Nanobody substitutions against a Bordetella DUF4087 protein

The surface that this nanobody covered was made mostly of loops, with a little strand and helix. It offered two methionines, a proline and a phenylalanine, with acidic side chains nearby. It belonged to our target, a DUF4087 domain-containing protein from Bordetella, of which the sequence here may be a single domain.

Target sequence: MKKIAFVLLAASSLIGAPSFAQDRESRCGWIENDMPSGMTLTDKDGNWTIATMTYAADGFDEHMPEVNAQEACGCLDVEVDKASKRVTRLFGGKVIQKKVCASDPSLR

Starting nanobody sequence: EVQLVESGGGLVQAGGSLRLFCAASGFTISDYAIAWLRQAPGKRREWVALITLEDKTRYADSVKDRFTISRDNAKNTVSLQMNSLKPEDTAIYFCARDLDDGGILWGQGTQVTVSS

Computed backbone of the complex, before any changes:
Amino acid sequence: MKKIAFVLLAASSLIGAPSFAQDRESRCGWIENDMPSGMTLTDKDGNWTIATMTYAADGFDEHMPEVNAQEACGCLDVEVDKASKRVTRLFGGKVIQKKVCASDPSLR
Amino acid sequence: EVQLVESGGGLVQAGGSLRLFCAASGFTISDYAIAWLRQAPGKRREWVALITLEDKTRYADSVKDRFTISRDNAKNTVSLQMNSLKPEDTAIYFCARDLDDGGILWGQGTQVTVSS
């Protein structure tokens, strides 16, 4: 009356890494405020649109640090869309010393 | 020909108020987002305020809670109410609209001078 349970696990499920858990990232570089044409972040990967007359990253009004100059150096906590080169969500950030960006050869 | 024309500038003492007007001709102003910008002598033009097609408003931090942008579709205008004015608000004020090709339509500007 004892059944030998042979557990065959035949699940060949491919578990892909959940990409949604890694969308938020810190990006640092030059922040330029040239509204209404645009506000942008230029980092090592390129130029990212933060806002224009007709677009703004989600959370821009709540989380964008004050940029008192037309050009600043900063780190922003963001989600981006690489196809459109836009910041899609903004979680926070800080303006930092310009020398940090000026001394970074990847920002030339 | 499409045009934006600013008016309402002048000389005012610090702590005072002014209302600027942006009049559209050749197009319906409610079809476009409208921005106010300003340029102080020797400085680059800076953004001040925006009103969207949906009448959402956004302001530069330096003017938030002091300036109010609003739309009057019946008069085909956008206005900028400026309260608690400071000497650093001294500038030429411009209104702007987007163009279909990605360019910007500018008005000629109106001078605001705030004396201390």
């Amino acid at each position: 009356m004892k059944k030998i349970a042979f557990v065959l696990l035949a699940a060949s499920s491919l578990i892909g890494a959940p990409s949604f858990a890694q969308d938020r990232e810190s990006r640092c570089g030059w922040i330029e405020n040239d509204m209404p044409s645009g506000m942008t972040l230029t980092d090592k990967d390129g130029n990212w649109t933060i806002a224009t007359m007709t677009y703004a990253a989600d959370g821009f009004d709540e989380h964008m640090p004050e940029v008192n100059a037309q050009e600043a150096c900063g780190c922003l906590d963001v989600e981006v869309d690489k196809a459109s080169k836009r910041v899609t969500r903004l979680f926070g950030g800080k303006v930092i010393q310009k020398k940090v960006c000026a001394s970074d050869p990847s920002l030339r | 020909e499409v045009q934006l024309v600013e008016s309402g500038g002048g000389l005012v003492q610090a702590g005072g108020s002014l209302r600027l007007f942006c009049a559209a001709s050749g197009f319906t102003i409610s079809d476009y987002a409208i921005a106010w910008l300003r340029q102080a002598p020797g400085k680059r033009r800076e953004w001040v305020a925006l009103i969207t097609l949906e009448d959402k408003t956004r302001y530069a931090d330096s003017v938030k809670d002091r300036f109010t942008i609003s739309r009057d579709n019946a008069k085909n205008t956008v206005s900028l109410q400026m309260n608690s004015l400071k000497p650093e608000d001294t500038a030429i004020y411009f209104c702007a609209r987007d163009l279909d090709d990605g360019g910007i339509l500018w008005g000629q500007g109106t001078q605001v001078t705030v004396s201390s």

Every structure and outcome here was computed, and none was measured in an experiment. Residues are numbered sequentially along each chain, not by an antibody scheme.

At the start, the binder's framework residues Leu37 and Trp106, together with Ile104 in CDR3, rested against target Pro36. Binder Trp47 lay on target Met35, and binder Arg44 reached target Asp34 and Gln70. From CDR2, Leu50 met target Met53, and Arg58 met target Phe60 and Asp61. Each mutant was made from the best design so far, the template, and compared with it. All substitutions were in the binder.

1. Arg58Pro replaced the CDR2 arginine that lay against target Phe60 and formed a salt bridge with target Asp61. The predicted effect was negative, and the mutant could not be placed on the target with confidence. Proline has no charge, little reach and a constrained backbone, any of which may have mattered.

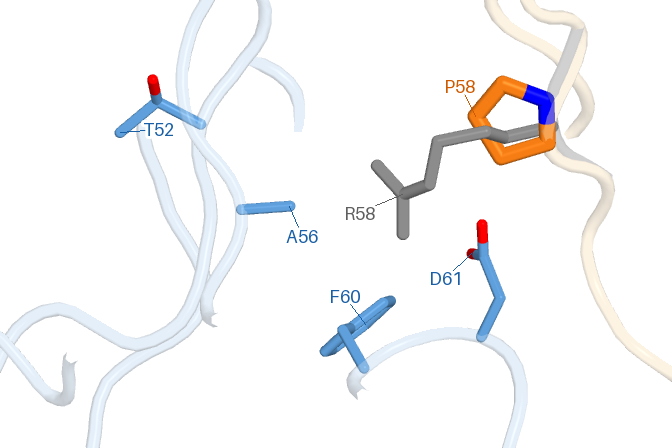
Arg58Pro is overlaid on the template's pose near target Phe60 and Asp61, with the old side chain in gray, the new one in orange and target residues in blue. The close-ups each come from a single predicted structure, whose polar contacts are dashed; the text counts only contacts that most of the models share.

2. Leu50Ile and Arg58Tyr came together in CDR2, where the leucine had touched target Met53 and the arginine target Phe60 and Asp61. The calculation disfavored the pair. No reliable binding arrangement emerged, and with two side chains changed at once, neither could be singled out.

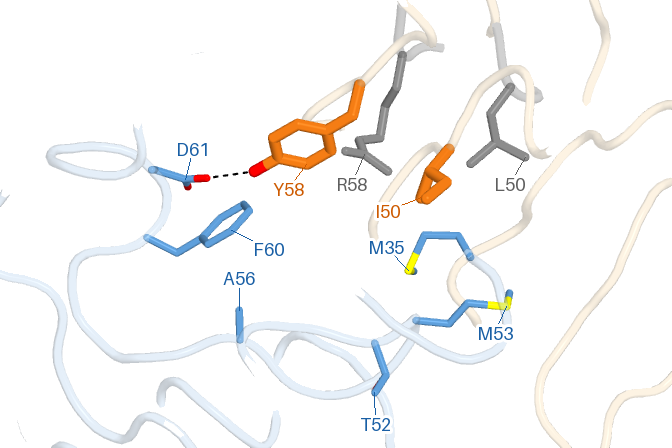
Arg58Tyr and Leu50Ile are shown with target Met35, Met53, Phe60 and Asp61.

3. Arg58Leu was combined with Arg97Met. The first arginine had contacted target Phe60 and Asp61, while the second, in CDR3, had only grazed target Met53. The modelled interaction got weaker, and the binder's position became uncertain. Removing two positive charges may have been costly near an acidic surface, although the two effects could not be separated.

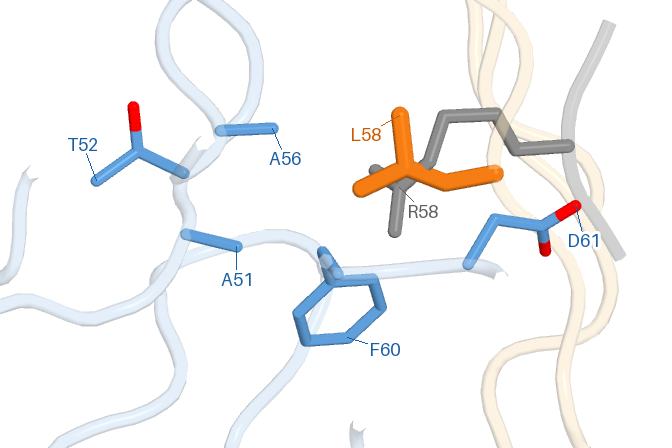
Arg58Leu is shown beside target Ala56, Phe60 and Asp61.

4. Arg58His put an imidazole ring in place of the long side chain that reached target Phe60 and Asp61. This was predicted to destabilize the complex, with no dependable pose. Histidine is shorter and mostly neutral, so it plausibly lost the salt bridge without supplying good nonpolar packing in exchange.

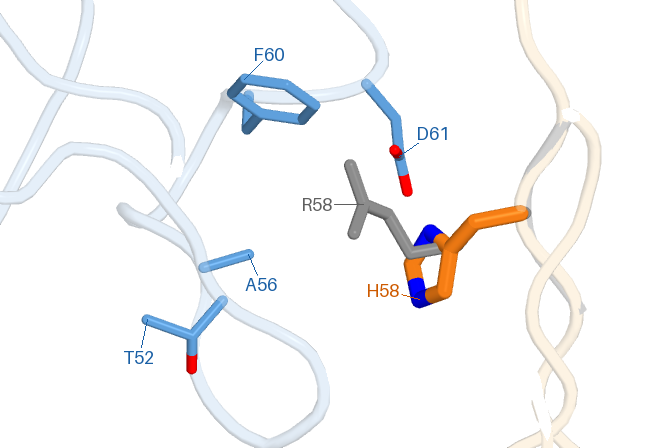
Arg58His is overlaid on the template's pose near target Phe60 and Asp61.

5. Ala35Phe enlarged a CDR1 residue that just brushed target Met53, while Arg58Pro again removed the arginine facing target Phe60 and Asp61. The predicted effect was negative, and the docking was unresolved. The proline had already been unfavorable alone, so we learned little about the phenylalanine. The starting design remained the template.

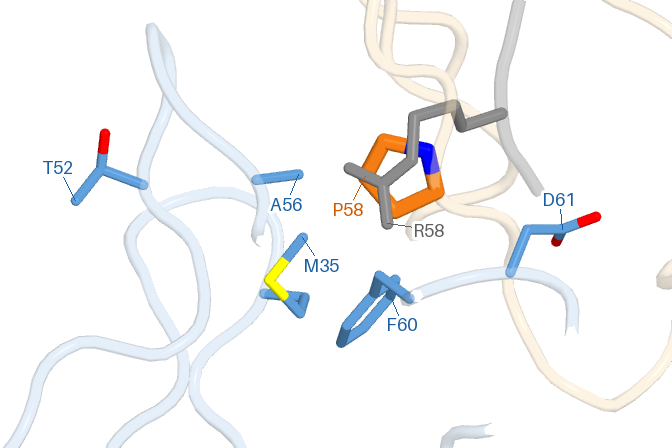
Arg58Pro is shown with target Met35, Phe60 and Asp61.

6. Asp98Asn exchanged a carboxylate for an amide in CDR3, where the aspartate had been in marginal contact with target Met53 and Thr54. The modelled interaction got stronger, and this mutant became the template. Asparagine touched the same two residues just as lightly, so the contacts did not explain the gain. A neutral group may simply have been easier to accommodate beside a methionine.

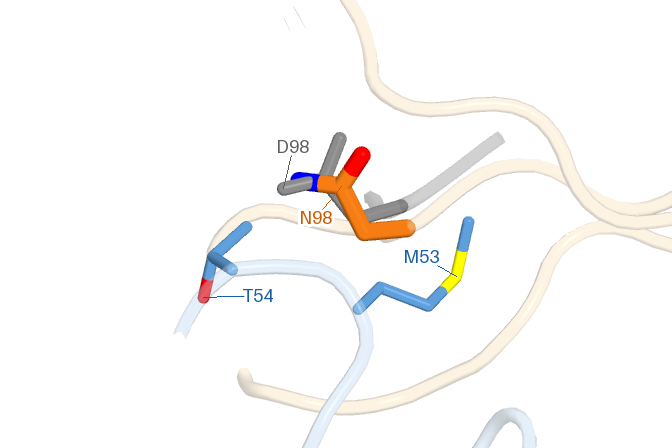
Asp98Asn is shown next to target Met53 and Thr54.

7. Ala33Gly removed a CDR1 methyl group that had been resting on target Met53. The calculation strongly disfavored this mutant and found no convincing placement for it. In this template, the small nonpolar contact, or the backbone stiffness that alanine provides, may have helped hold the binder in position.

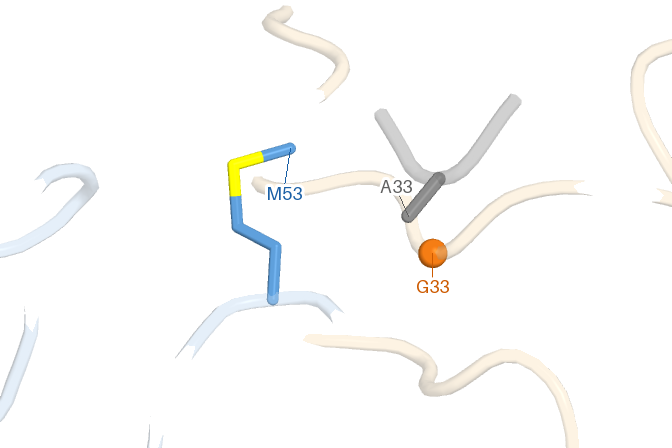
Ala33Gly is shown beside target Met53.

8. Ala33Gly was next paired with Arg58Ile. The alanine had lain on target Met53, and the arginine had touched target Phe60 and bridged to target Asp61. The pair was predicted to stabilize the complex greatly, and both substitutions entered the template. Gly33 hardly reached the methionine, but Ile58 nestled against target Ala56, Phe60 and Asp61. Binder Trp47 gained contact with target Phe60, and binder Thr52 with target Thr54 and Tyr55, while binder Lys56 lost its salt bridge to target Asp61. Only the isoleucine distinguished this mutant from the previous one, so it accounted for the turnaround, probably by allowing closer nonpolar packing. Whether glycine helped or was merely tolerated stayed unknown, since isoleucine was never tried without it.

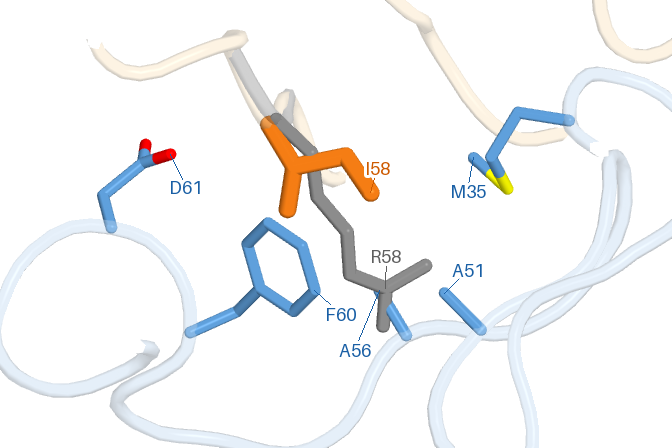
Arg58Ile is shown near target Ala56, Phe60 and Asp61, with the previous binder overlaid on the new pose.

9. Ile104Val shortened a CDR3 side chain that sat against target Pro36. The predicted effect was essentially neutral, and the template kept its isoleucine. Valine still reached the proline, suggesting that the extra carbon added little to this contact.

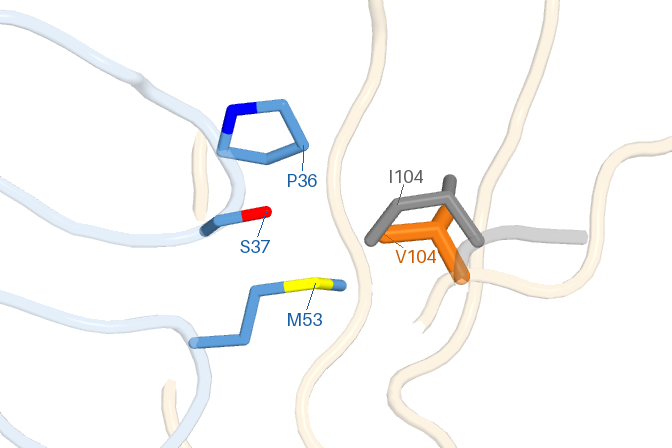
Ile104Val is shown with target Pro36, Ser37 and Met53.

10. Gly33Arg introduced a long, charged side chain in CDR1, where glycine had scarcely touched target Met53. The modelled interaction got much weaker, and the binder no longer had a well-defined pose. A position that had held only alanine or glycine probably lacked room for arginine, whose charge would also be a poor match for the methionine.

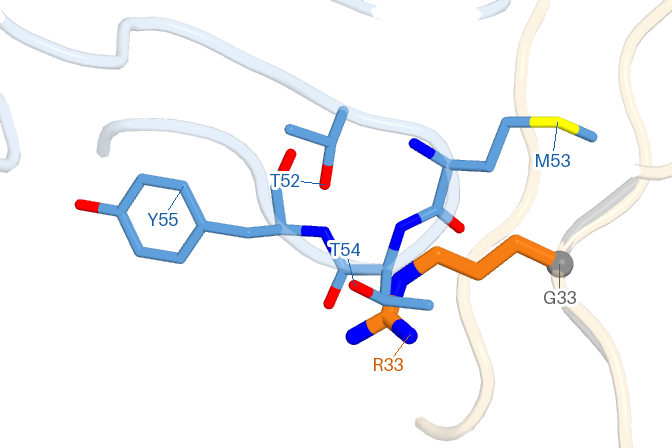
Gly33Arg is overlaid on the template's pose near target Thr52, Met53, Thr54 and Tyr55.

11. Ala96Phe placed an aromatic ring at the base of CDR3, where alanine had made only a glancing contact with target Met53. The calculation disfavored it. The ring did pack against target Pro36 and Met53, and binder Ala35 and Trp47 gained contacts in that area. However, Trp47 left target Phe60, and binder Arg44 lost its hydrogen bond and packing with target Gln70. The added bulk apparently shifted the interface, so that local gains came at a cost elsewhere.

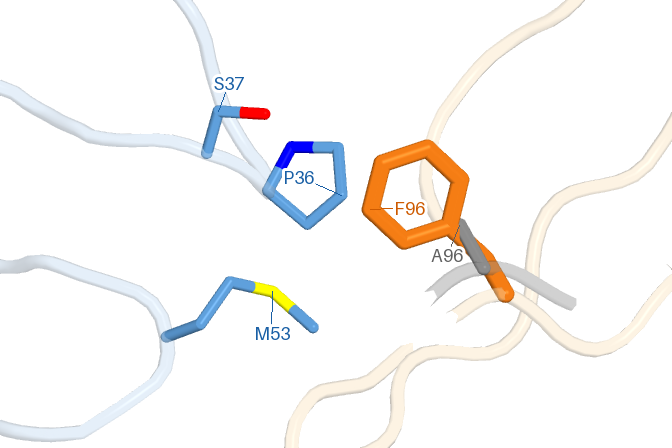
Ala96Phe is shown with target Pro36, Ser37 and Met53.

12. Asn98Arg changed the CDR3 asparagine, which in this template lay properly against target Met53. The substitution was predicted to destabilize the complex. Arginine only skimmed the methionine, and binder Arg44 no longer packed with target Gln70. Since aspartate had also been less favorable than asparagine, the position seemed to prefer a compact, uncharged group.

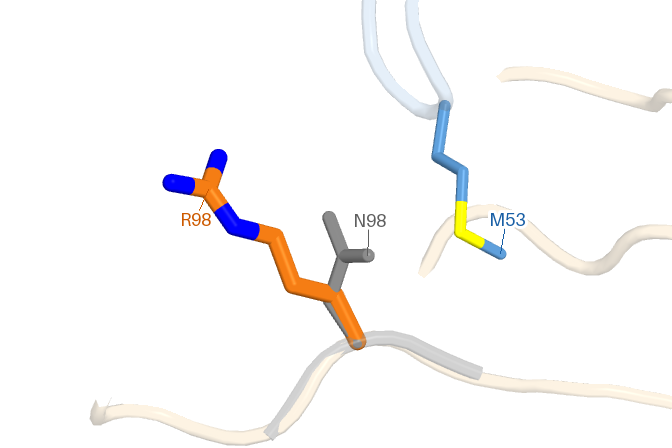
Asn98Arg is shown beside target Met53.

13. Ile58His replaced the branched CDR2 side chain that contacted target Ala56, Phe60 and Asp61. The predicted effect was strongly negative, and no trustworthy pose remained. Histidine had now fallen short of both arginine and isoleucine. Its flat, polar ring presumably could not reproduce the aliphatic fit against this patch.

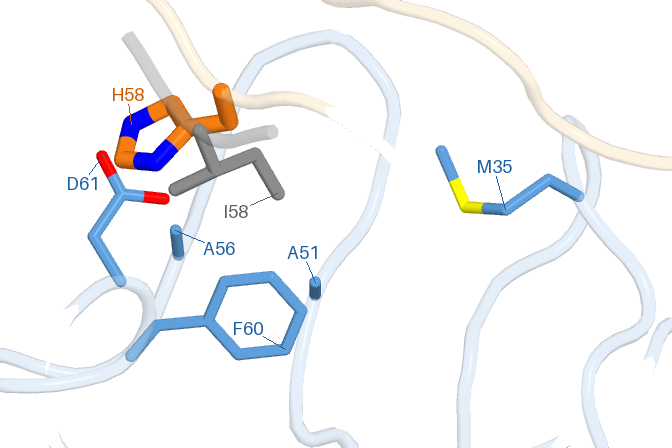
Ile58His is shown near target Ala56, Phe60 and Asp61.

14. Ala35Tyr brought a phenol ring into CDR1, where alanine lightly touched target Pro36 and Met53. This was predicted to destabilize the complex severely, leaving the binder's placement in doubt. The likeliest explanation was crowding, as even a methyl group already reached both target residues.

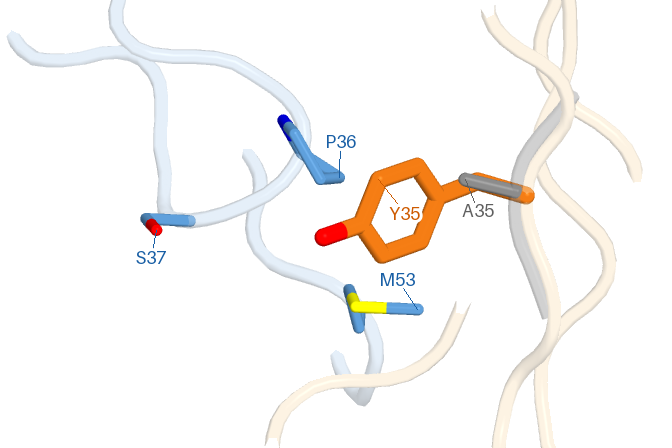
Ala35Tyr is overlaid on the template's pose near target Pro36, Ser37 and Met53.

15. Leu50Phe exchanged the aliphatic CDR2 residue on target Met53 for an aromatic one. The modelled interaction became far weaker, and no credible complex emerged. Aromatic rings often pair well with methionine, so the trouble here was more likely the size and rigid shape of the ring than its chemistry.

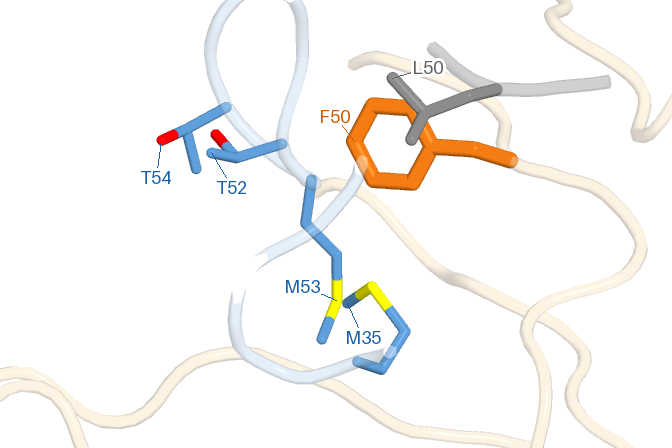
Leu50Phe is shown with target Met35, Thr52, Met53 and Thr54.

16. Ile58Val trimmed one carbon from the side chain spanning target Ala56, Phe60 and Asp61. The calculation disfavored the change. Of those three contacts, valine kept only Phe60. Binder Ala35 gained packing on target Pro36, but binder Arg44 lost it on target Gln70, and the binder's own Asp61 lost a hydrogen bond to the backbone of target Glu66. Unlike position 104, this site appeared to use isoleucine's full length.

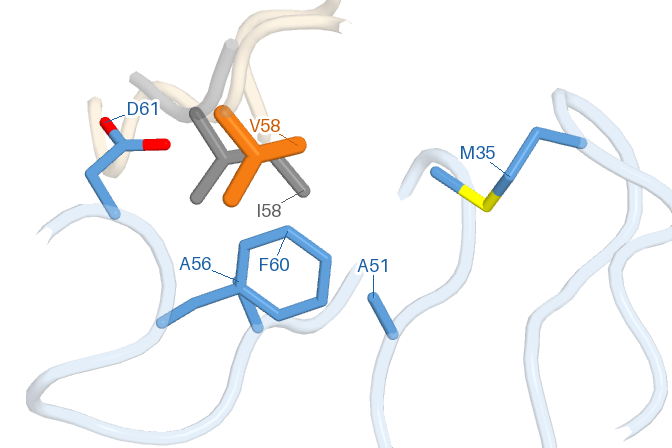
Ile58Val is shown near target Ala56, Phe60 and Asp61.

17. Asn98Glu put a negative charge back into CDR3, replacing the amide that rested on target Met53. Its predicted effect was negative. Glutamate maintained the methionine contact, but binder Ile104 came away from target Pro36. Acidic and basic side chains alike had now trailed asparagine, which supported the inference that charge was unwelcome here.

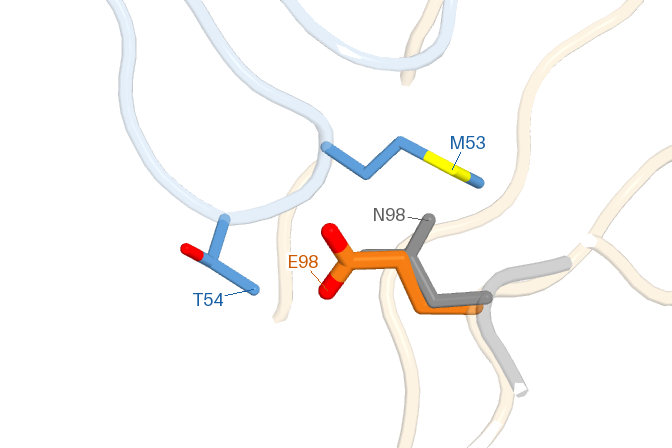
Asn98Glu is shown next to target Met53 and Thr54.

18. Leu50Ile, this time alone, moved the branch point of the CDR2 side chain that touched target Met53. The calculation favored it, and it joined the template. Isoleucine reached target Pro36 as well as Met53, and binder Leu53 gained contact with target Thr54. Binder Arg44 lost its hydrogen bond and packing with target Gln70, and binder Asp61 its hydrogen bond to the target Glu66 backbone. A better central fit seemed to outweigh those peripheral losses. The same substitution had been part of the disfavored second mutant, but with tyrosine at 58 and on a different template.

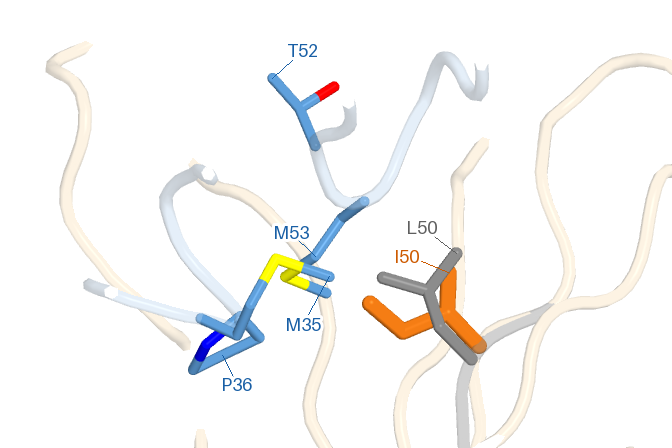
Leu50Ile is shown with target Met35, Pro36 and Met53.

19. Ala35Trp placed an indole ring in CDR1, where alanine now sat snugly against target Met53. The predicted effect was large and negative, and the mutant had no reliable pose. As with tyrosine, there was probably too little space for the ring, and the template was left unchanged.

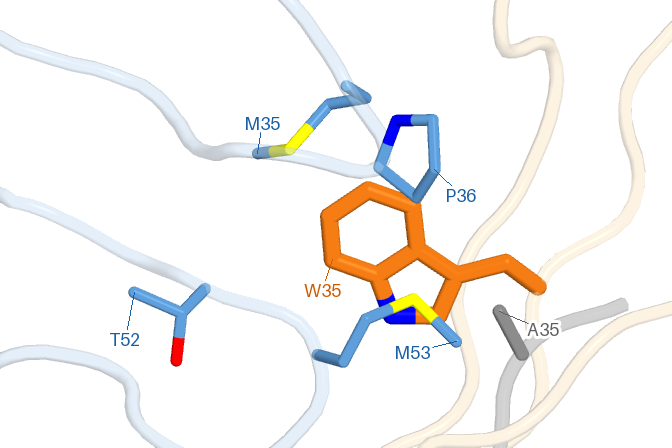
Ala35Trp is shown with target Met35, Pro36 and Met53.

The best design overall was the eighteenth mutant, carrying Ala33Gly, Leu50Ile, Arg58Ile and Asp98Asn. The calculation favored it over the starting nanobody by a wide margin and modelled its interface with confidence.

Final nanobody sequence: EVQLVESGGGLVQAGGSLRLFCAASGFTISDYGIAWLRQAPGKRREWVAIITLEDKTIYADSVKDRFTISRDNAKNTVSLQMNSLKPEDTAIYFCARNLDDGGILWGQGTQVTVSS

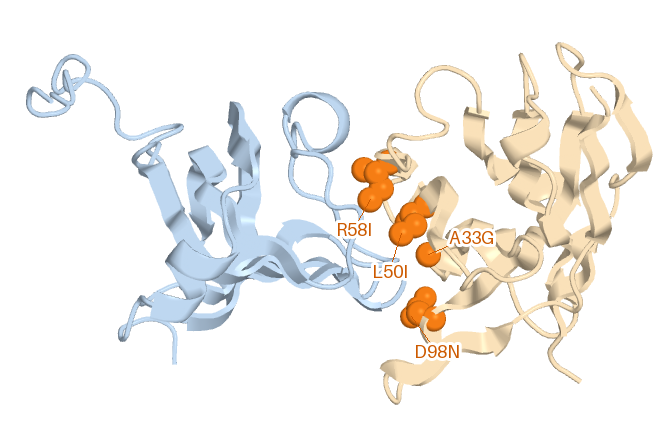
The whole final complex is shown with the target in pale blue, the binder in pale orange and the side chains that differ from the start as orange spheres.

So what did this target want from a binder? The predictions favored closely fitted, mostly nonpolar packing in two neighboring areas. Target Met53 was held by binder Ala35, Ile50 and Asn98, with Ile50 and Leu37 also covering target Pro36. Target Phe60 was held by binder Ile58 and by Trp47, which also lay on target Met35. Around these, binder Thr52 and Leu53 contacted target Thr54, binder Lys56 formed a salt bridge with target Asp58, and binder Tyr59 and Lys64 hydrogen-bonded to target Asp61, although none of those four positions beyond Thr52, nor Thr52 itself, was varied.

The preferred side chains were isoleucine at binder positions 50 and 58, neutral asparagine at 98, and small residues at 33, 35 and 96, with glycine at 33 favored only in the company of Ile58. Position 104 accepted isoleucine or valine. The calculations argued against aromatic rings at 35, 50 and 96, arginine at 33, charge at 98, and proline, histidine or the shorter valine at 58. Above all, they favored aliphatic side chains of the appropriate shape around target Met53, Pro36 and Phe60, even when a salt bridge or a peripheral hydrogen bond was given up in exchange.